Side-chain recognition between a minibinder and a universal stress protein

The starting design was a minibinder of 63 residues that laid one strand and one helix against a universal stress protein from Actinomycetota. Every structure and every effect on binding described here came from computational prediction, so each is at best a plausible estimate and none was measured.

Target sequence: MDDWKPQVIVLGYDGTAGSERAAALAAALAQTYGASMVVATAFRPFPRITEPTDKDALEIERARAVAESKAEELRALGIEVRISDLEGPADQAILNSAEAWKADLIVLGSRGHGPLAGLLLGSISQSVAHHATVPVLIAR

Starting binder sequence: MSEDGSLIVESENFILVFNEEQAGALEEFLVAVVKNLLGESDEEARERVEKWKRGDLSVLLDQ

Predicted complex (target, then binder):
Amino acid sequence: MDDWKPQVIVLGYDGTAGSERAAALAAALAQTYGASMVVATAFRPFPRITEPTDKDALEIERARAVAESKAEELRALGIEVRISDLEGPADQAILNSAEAWKADLIVLGSRGHGPLAGLLLGSISQSVAHHATVPVLIAR
Amino acid sequence: MSEDGSLIVESENFILVFNEEQAGALEEFLVAVVKNLLGESDEEARERVEKWKRGDLSVLLDQ
Repeated sequence: MDDWKPQVIVLGYDGTAGSERAAALAAALAQTYGASMVVATAFRPFPRITEPTDKDALEIERARAVAESKAEELRALGIEVRISDLEGPADQAILNSAEAWKADLIVLGSRGHGPLAGLLLGSISQSVAHHATVPVLIAR
Repeated sequence: MSEDGSLIVESENFILVFNEEQAGALEEFLVAVVKNLLGESDEEARERVEKWKRGDLSVLLDQ
């Protein structure tokens, strides 16, 4: 019997409804397998020409607070959770987090929700799925 | 024509993307996903996964 079991799950999370569904699925799997989780977030690059502004700093802190709140929720379920917050495009941040933590599985939410949106992969999800070296599970 | 090394299992509740090297190892994981998403028993989930293997996985591999 070939038993593949994830031990480290990277969750792409931005607080949207799609990422909440992804978080719920990832948490259930982590509890099932005793896996640890990495909550991966990305924030926009700073302007390329100028120093970060106070507005940029506030956006970063807001993104980190969202990830930390989710991580605390997951830890309350008994899951070992780390936060990986990286500047730059979300797909790169997710892929880099998966490599850094030797993830066995990446879990993401689908983009949008509606009559047609359940079948749509956003550009982030498509890029991650295309480049990942581990399975990518996308919750709808 | 399928993308080399990229396979998709798609359902109403999730999409799983993996490569052919991973395909043989993922059956138990798919059962776990189905049980957690649909609230099905182990037997119900395994039956659903077997149906997907016969239909969806075979079709995706042929593309």

The binder's second strand paired with a target strand through backbone hydrogen bonds, I15 to target I138 and V17 to target V136, while binder F14 and L16 rested against target L137. At one end of this pairing, binder E10, S11 and N13 held target R140 with a salt bridge and hydrogen bonds. The binder's first helix covered the neighbouring surface, setting F29 among target W4, P6, L29, Y33 and L105, and reaching target L25, A28 and T32 with N36 and L37.

1. The first candidate, E12S, left predicted binding about where it had been. This binder loop residue only grazed target R140, as either glutamate or serine, so its charge apparently contributed little. A backbone hydrogen bond appeared between binder A25 and target W4, but the starting design remained the running best.

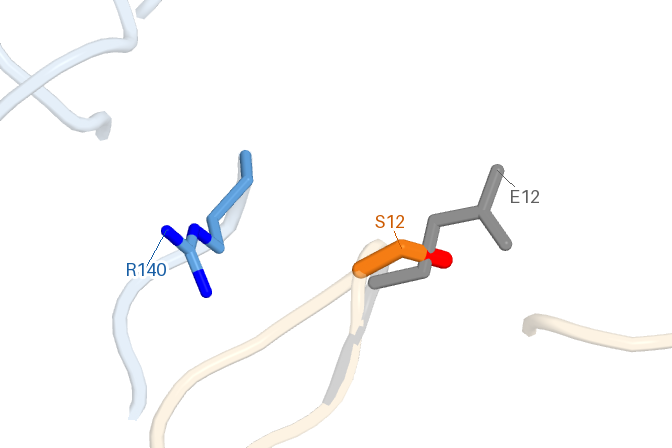
Binder substitution E12S beside target R140, with the old side chain in gray, the new one in orange and the target in blue. Only one of the repeated predictions is pictured each time, with dashes for its possible hydrogen bonds; the discussion ignores those that don't recur across predictions.

2. With S11W/L26W, predicted affinity fell. Binder S11, in the first strand, had made a backbone hydrogen bond to target R140, and L26, in the helix, had lain against target W4 and P135. The candidate could not be placed reliably on the target. Two bulky indole rings may have been too much to accommodate, although neither could be blamed separately.

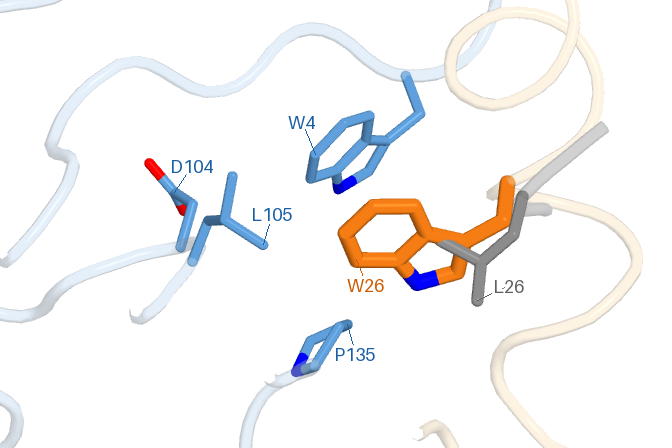
Binder substitution L26W with target W4, D104, L105 and P135.

3. L37A outperformed the starting design in silico and became the running best. Alanine at this helix position still touched target L25, as leucine had. Elsewhere, binder A25 gained a backbone hydrogen bond with target W4, and binder Q22 lost its bond to the backbone of target T133. The smaller side chain may have let the helix settle more comfortably; the new bond alone was a doubtful explanation, since it had also appeared with E12S.

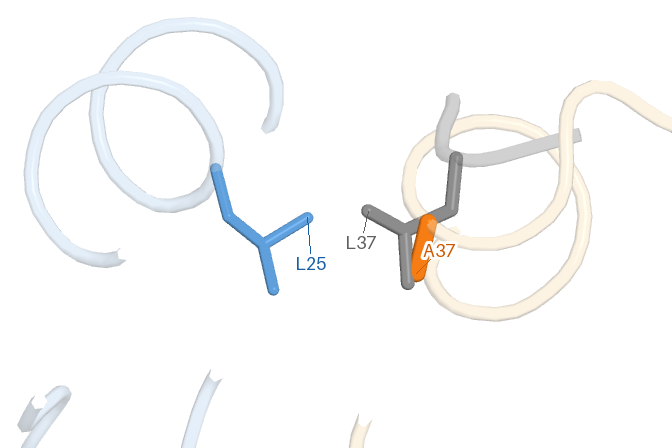
Binder substitution L37A beside target L25.

4. Predicted binding was far weaker for E28D/F29Y. Binder E28 had sat close to the like charge of target D3, and F29 had filled the hydrophobic pocket bounded by target W4, P6, L29, Y33 and L105. No dependable bound arrangement emerged. Burying a tyrosine hydroxyl there could have been costly, but the shortened acid next to it may also have mattered.

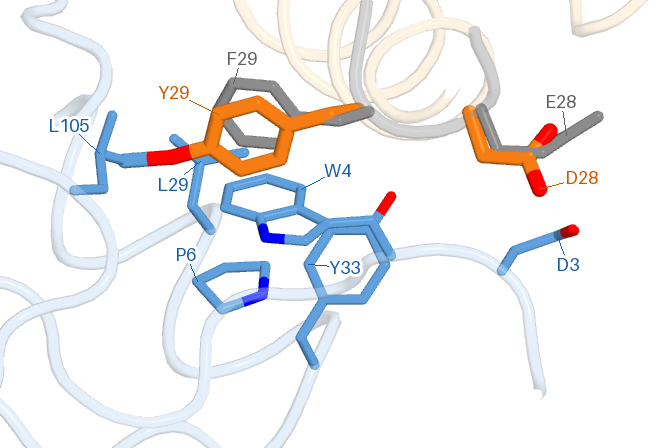
Binder substitutions E28D/F29Y with target D3, W4, P6, L29, Y33 and L105.

5. Q22N made no appreciable difference to predicted affinity and was not kept. Glutamine in the binder helix had leaned on target P135, whereas the shorter asparagine made no lasting contact. That contact therefore seemed dispensable.

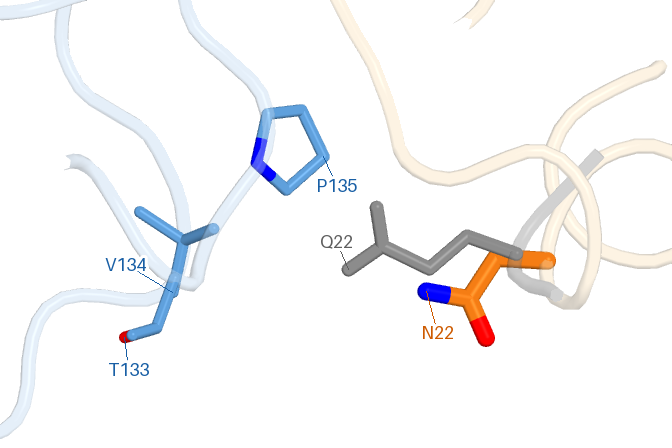
Binder substitution Q22N near target T133, V134 and P135.

6. The modelled interface deteriorated with Q22K/F29L. The binder's new lysine only brushed target T133 and P135. Leucine at binder position 29 touched target W4 and P135 but no longer reached P6, L29, Y33 or L105, and the backbone bond from binder A25 to target W4 was lost. Given the tolerance of position 22 to asparagine, an underfilled pocket was the likelier cause.

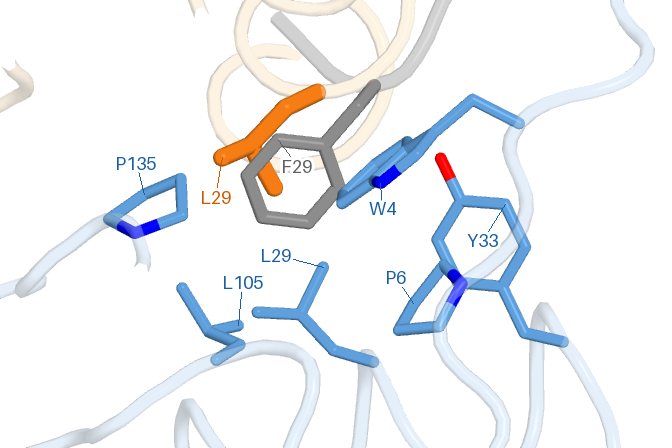
Binder substitution F29L with target W4, P6, L29, Y33, L105 and P135.

7. I15Q/Q22E performed about as well as the running best in silico and was not carried forward. Glutamine at binder position 15 preserved the backbone bond with target I138 and lay against that residue, giving up isoleucine's contacts with target L121 and R140. Binder E22 scarcely reached target P135. The strand pairing, which uses main-chain atoms, apparently tolerated a more polar side chain here.

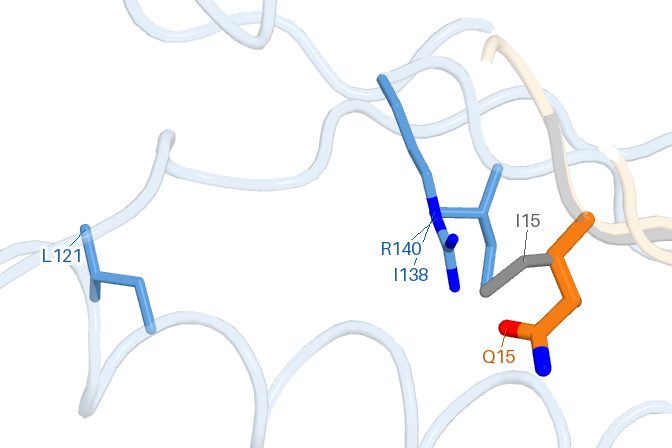
Binder substitution I15Q with target L121, I138 and R140.

8. The L16Y/V17E candidate was expected to be a much weaker binder. In the binder's pairing strand, L16 had covered target L137, while V17 had touched target A129 and bonded to the backbone of V136. The prediction found no trustworthy placement afterwards. Exchanging a strand-favoring valine for a charge beside nonpolar surface was a plausible cause, though the tyrosine may have contributed.

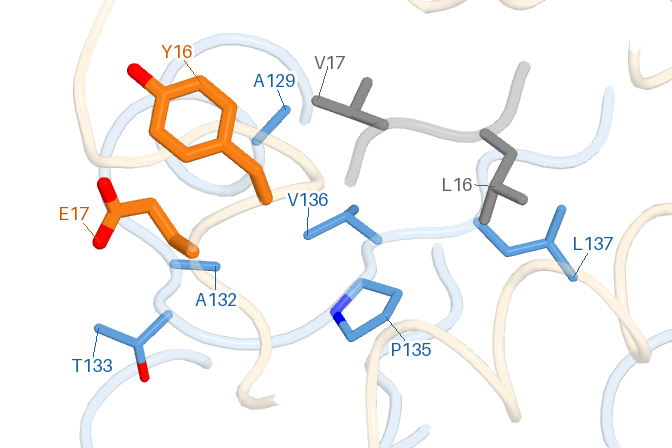
Binder substitutions L16Y/V17E, laid onto the earlier design's pose, with target A129, P135, V136 and L137 among the residues drawn.

9. Predicted affinity dropped steeply with V17F/F29K, and the binder's position became uncertain. Lysine would have brought a charge into the pocket that binder F29 had occupied beside target W4 and Y33. Phenylalanine would have needed more room than binder V17 against target A129. Either could have disrupted the fit.

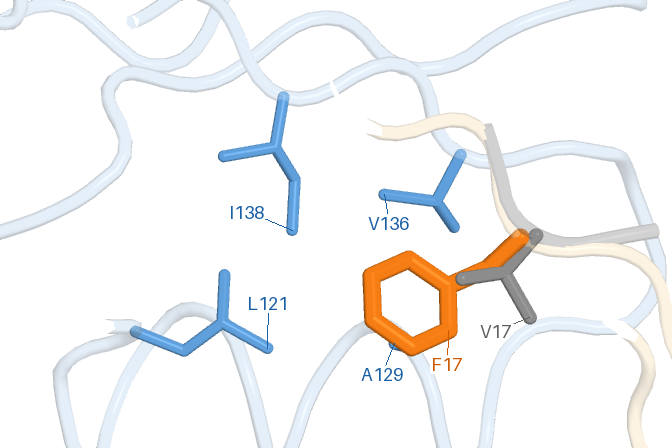
Binder substitution V17F with target L121, A129, V136 and I138.

10. A25S/N36H strengthened predicted binding, and both helix substitutions joined L37A in the running best. Binder S25 kept the backbone bond with target W4. Binder H36 stayed against target A28 and made a hydrogen bond to T32, one that asparagine had formed in the starting design but lacked in the L37A design. Binder Q22 meanwhile left target P135. The restored bond may have helped, but the two substitutions were never tested apart.

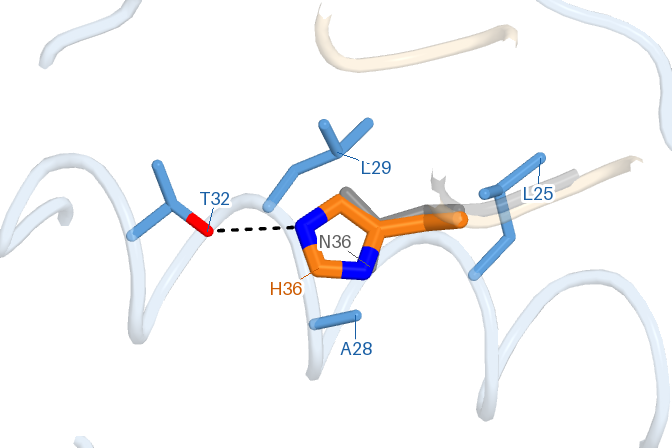
Binder substitution N36H with target L25, A28, L29 and T32.

11. E10N/N13D left predicted affinity essentially unchanged, and the running best stood. Binder N10 offered target R140 a hydrogen bond in place of the salt bridge, and D13 retained the backbone bond to it. Binder I15 gained contact with target I138, while E12 lost a backbone bond to target R140. The arginine seemed to accept more than one arrangement of polar partners.

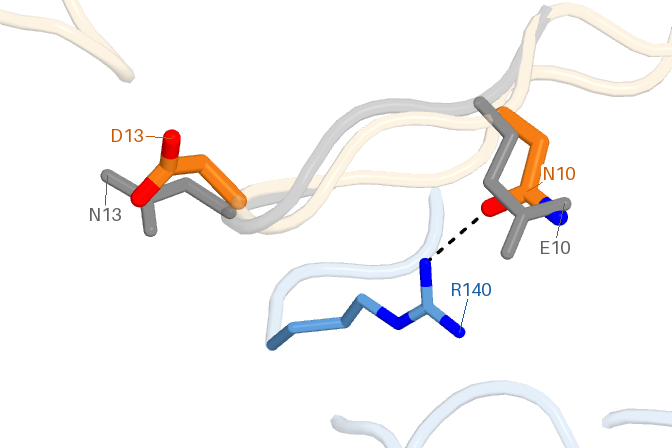
Binder substitutions E10N/N13D around target R140.

12. F14L/I15M underperformed badly in silico. Binder L14 still met target L137, and M15 kept isoleucine's contacts while also resting on target I138. The losses lay elsewhere: binder E10 no longer lay against target R140, E12 lost its backbone bond to that residue, and F29 drew away from target P6. These conservative strand changes may have shifted the whole binder, although the local contacts did little to explain so large a decline.

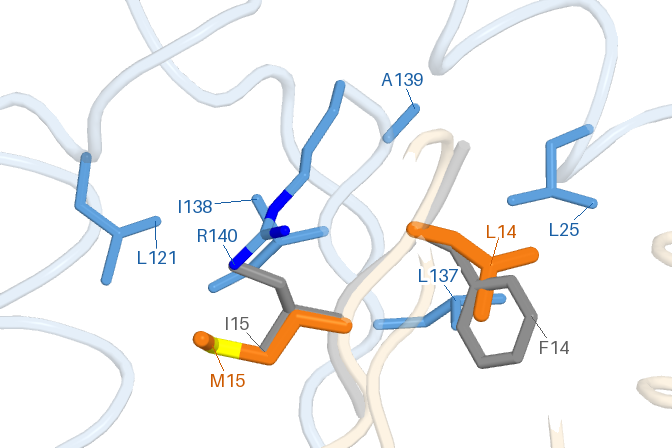
Binder substitutions F14L/I15M with target L25, L121, L137, I138, A139 and R140.

13. With F14E/H36I, predicted binding was much weaker, and no reliable complex was obtained. Glutamate put a charge where binder F14 had covered target L137. Isoleucine could not supply the hydrogen bond that binder H36 had made to target T32. Each substitution seemed chemically mismatched to its site, and their shares could not be separated.

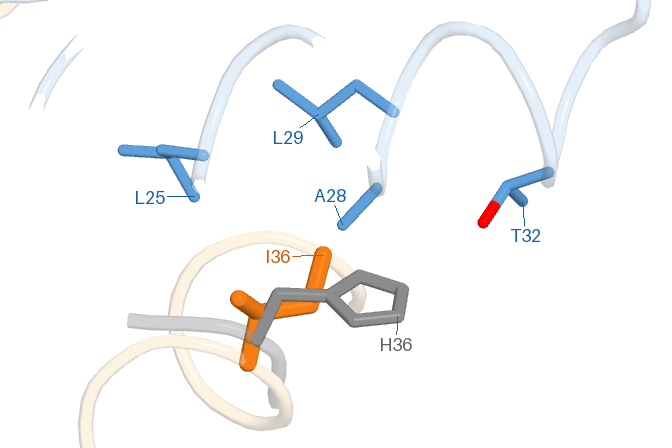
Binder substitution H36I, laid onto the earlier design's pose, with target L25, A28, L29 and T32.

14. E12D/F14W caused a large deterioration of the modelled interface. Tryptophan still reached target L137, but binder D12 only skimmed target R140, without the earlier backbone bond. Binder E10 ceased to rest on target R140 and A37 left target L25, although Q22 regained target P135. Position 14 may have needed the particular size and shape of phenylalanine, but every replacement there came with a second substitution.

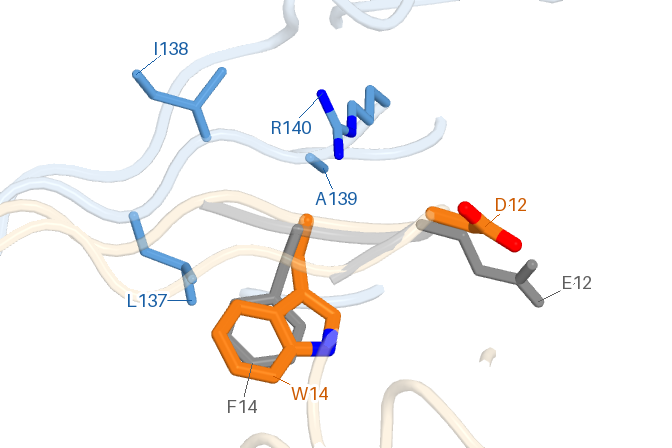
Binder substitutions E12D/F14W with target L137, I138, A139 and R140.

15. Predicted affinity rose with S2F/L16F, which became the running best. Binder L16 had touched only target L137, whereas phenylalanine spread across P135, V136 and L137. In a binder loop, F2 made glancing contact with target A129 and H130, where serine had made no steady contact. Broader nonpolar coverage of the target strand by F16 was the more persuasive explanation, though it was not isolated.

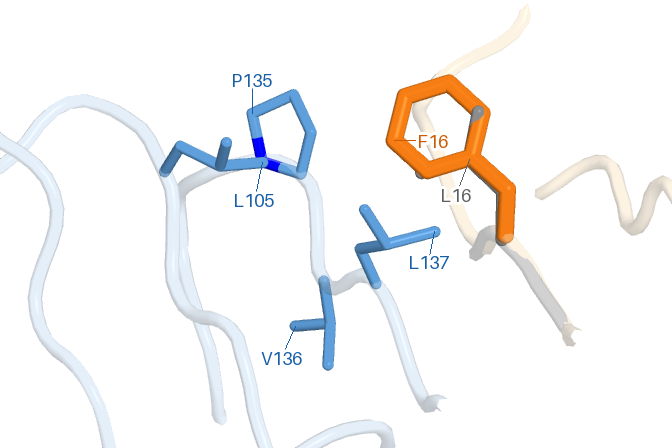
Binder substitution L16F with target L105, P135, V136 and L137.

16. S11Q/E12D gave a candidate expected to bind far more weakly. Binder S11 had made a backbone bond to target R140 and E12 had been only marginally in contact, yet the candidate had no convincing docked position. Those modest contacts did not account for the size of the effect. The turn leading into the pairing strand may have been disturbed, and both candidates containing E12D fared poorly.

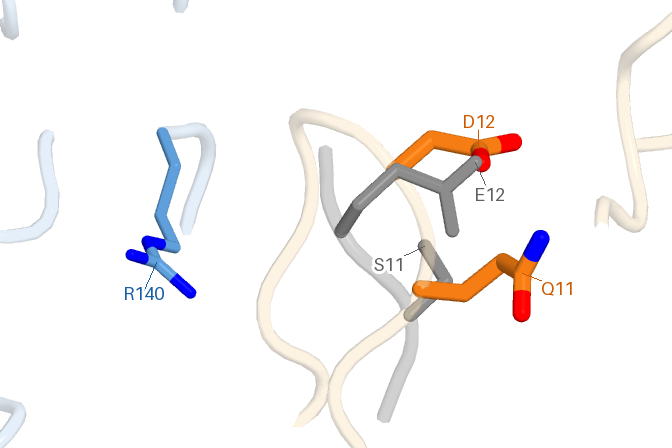
Binder substitutions S11Q/E12D beside target R140.

17. L26H/E27R underperformed the running best in silico. Histidine in the binder helix remained against target W4, as leucine had, and R27 came just within reach of target D3, where E27 had had no stable partner. The contacts hardly changed. A more polar neighbour may have suited the tryptophan less well, with little compensation from the distant charge pair.

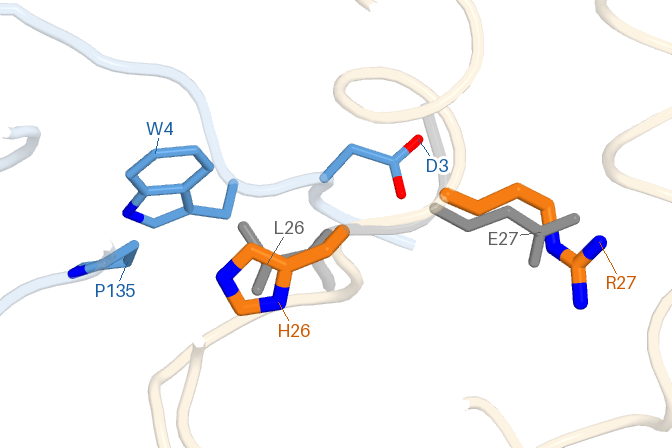
Binder substitutions L26H/E27R with target D3, W4 and P135.

18. For I15Q/F18M, predicted affinity fell sharply. Binder Q15 kept the strand bond and the contacts with target L121 and I138, losing only R140. Binder M18 failed to hold the contact that F18 had made with target P135. Because I15Q had been tolerated earlier, albeit in a different background, suspicion fell mainly on the loss of the aromatic ring against proline.

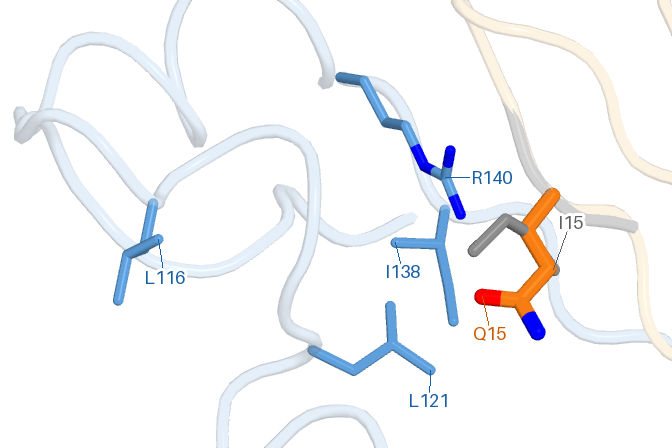
Binder substitution I15Q with target L116, L121, I138 and R140.

19. F29S/H36Q greatly weakened predicted binding and left the binding mode unresolved. Serine was far too small to fill the pocket occupied by binder F29, and glutamine replaced the histidine that had met target A28 and T32. Glutamine can still form hydrogen bonds, so the emptied pocket was the more probable cause, in keeping with every other candidate that replaced F29.

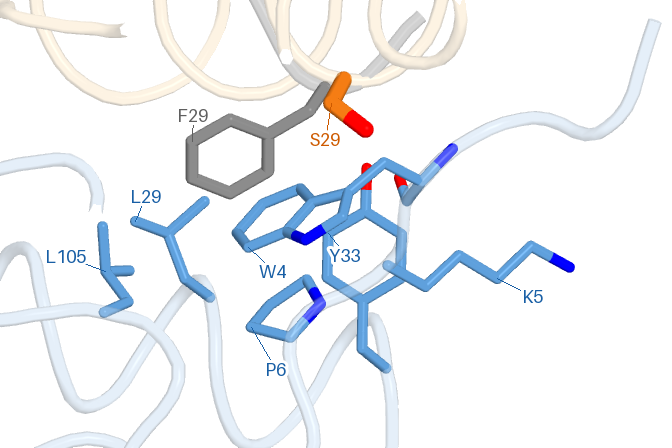
Binder substitution F29S, laid onto the earlier design's pose, with target W4, K5, P6, L29, Y33 and L105.

The best design overall was candidate 15, which carried S2F/L16F/A25S/N36H/L37A. Its interface was modelled with confidence, and it was expected to be a far stronger binder than the starting design.

Final binder sequence: MFEDGSLIVESENFIFVFNEEQAGSLEEFLVAVVKHALGESDEEARERVEKWKRGDLSVLLDQ

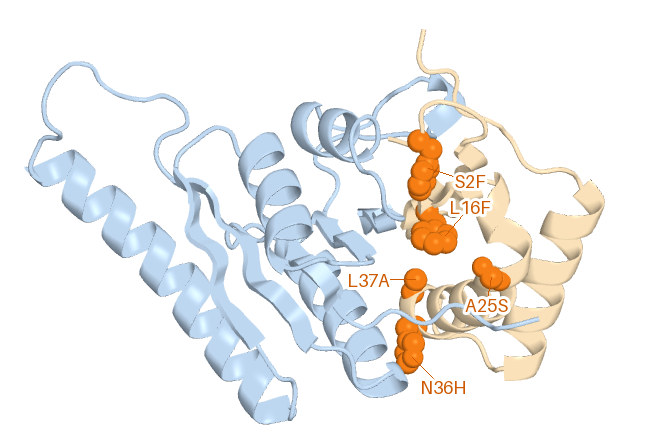
The whole final complex, with the target in pale blue, the binder in pale orange and the side chains that differ from the start as orange spheres.

Against this target, the predictions favored a binder strand paired with target V136 and I138 through the backbone of binder positions 17 and 15. Phenylalanines at binder positions 14, 16 and 18 covered the target from P135 to L137. On the binder helix, they favored phenylalanine at 29 for the pocket around target W4 and Y33, leucine at 26 against target W4, and a small residue at 37 facing target L25. Histidine at 36, hydrogen bonded to target T32, was favored in combination with serine at 25.

Binder position 22 was permissive, and the polar partners of target R140 at binder positions 10 and 13 could be varied. The predictions disfavored candidates that replaced binder F14, F18 or F29, put charge or bulk at 17, enlarged S11, placed aspartate at 12, or exchanged L26 for tryptophan or histidine. All of those warnings came from paired substitutions, and they were best supported at positions 14 and 29, where several different replacements each accompanied weaker predicted binding.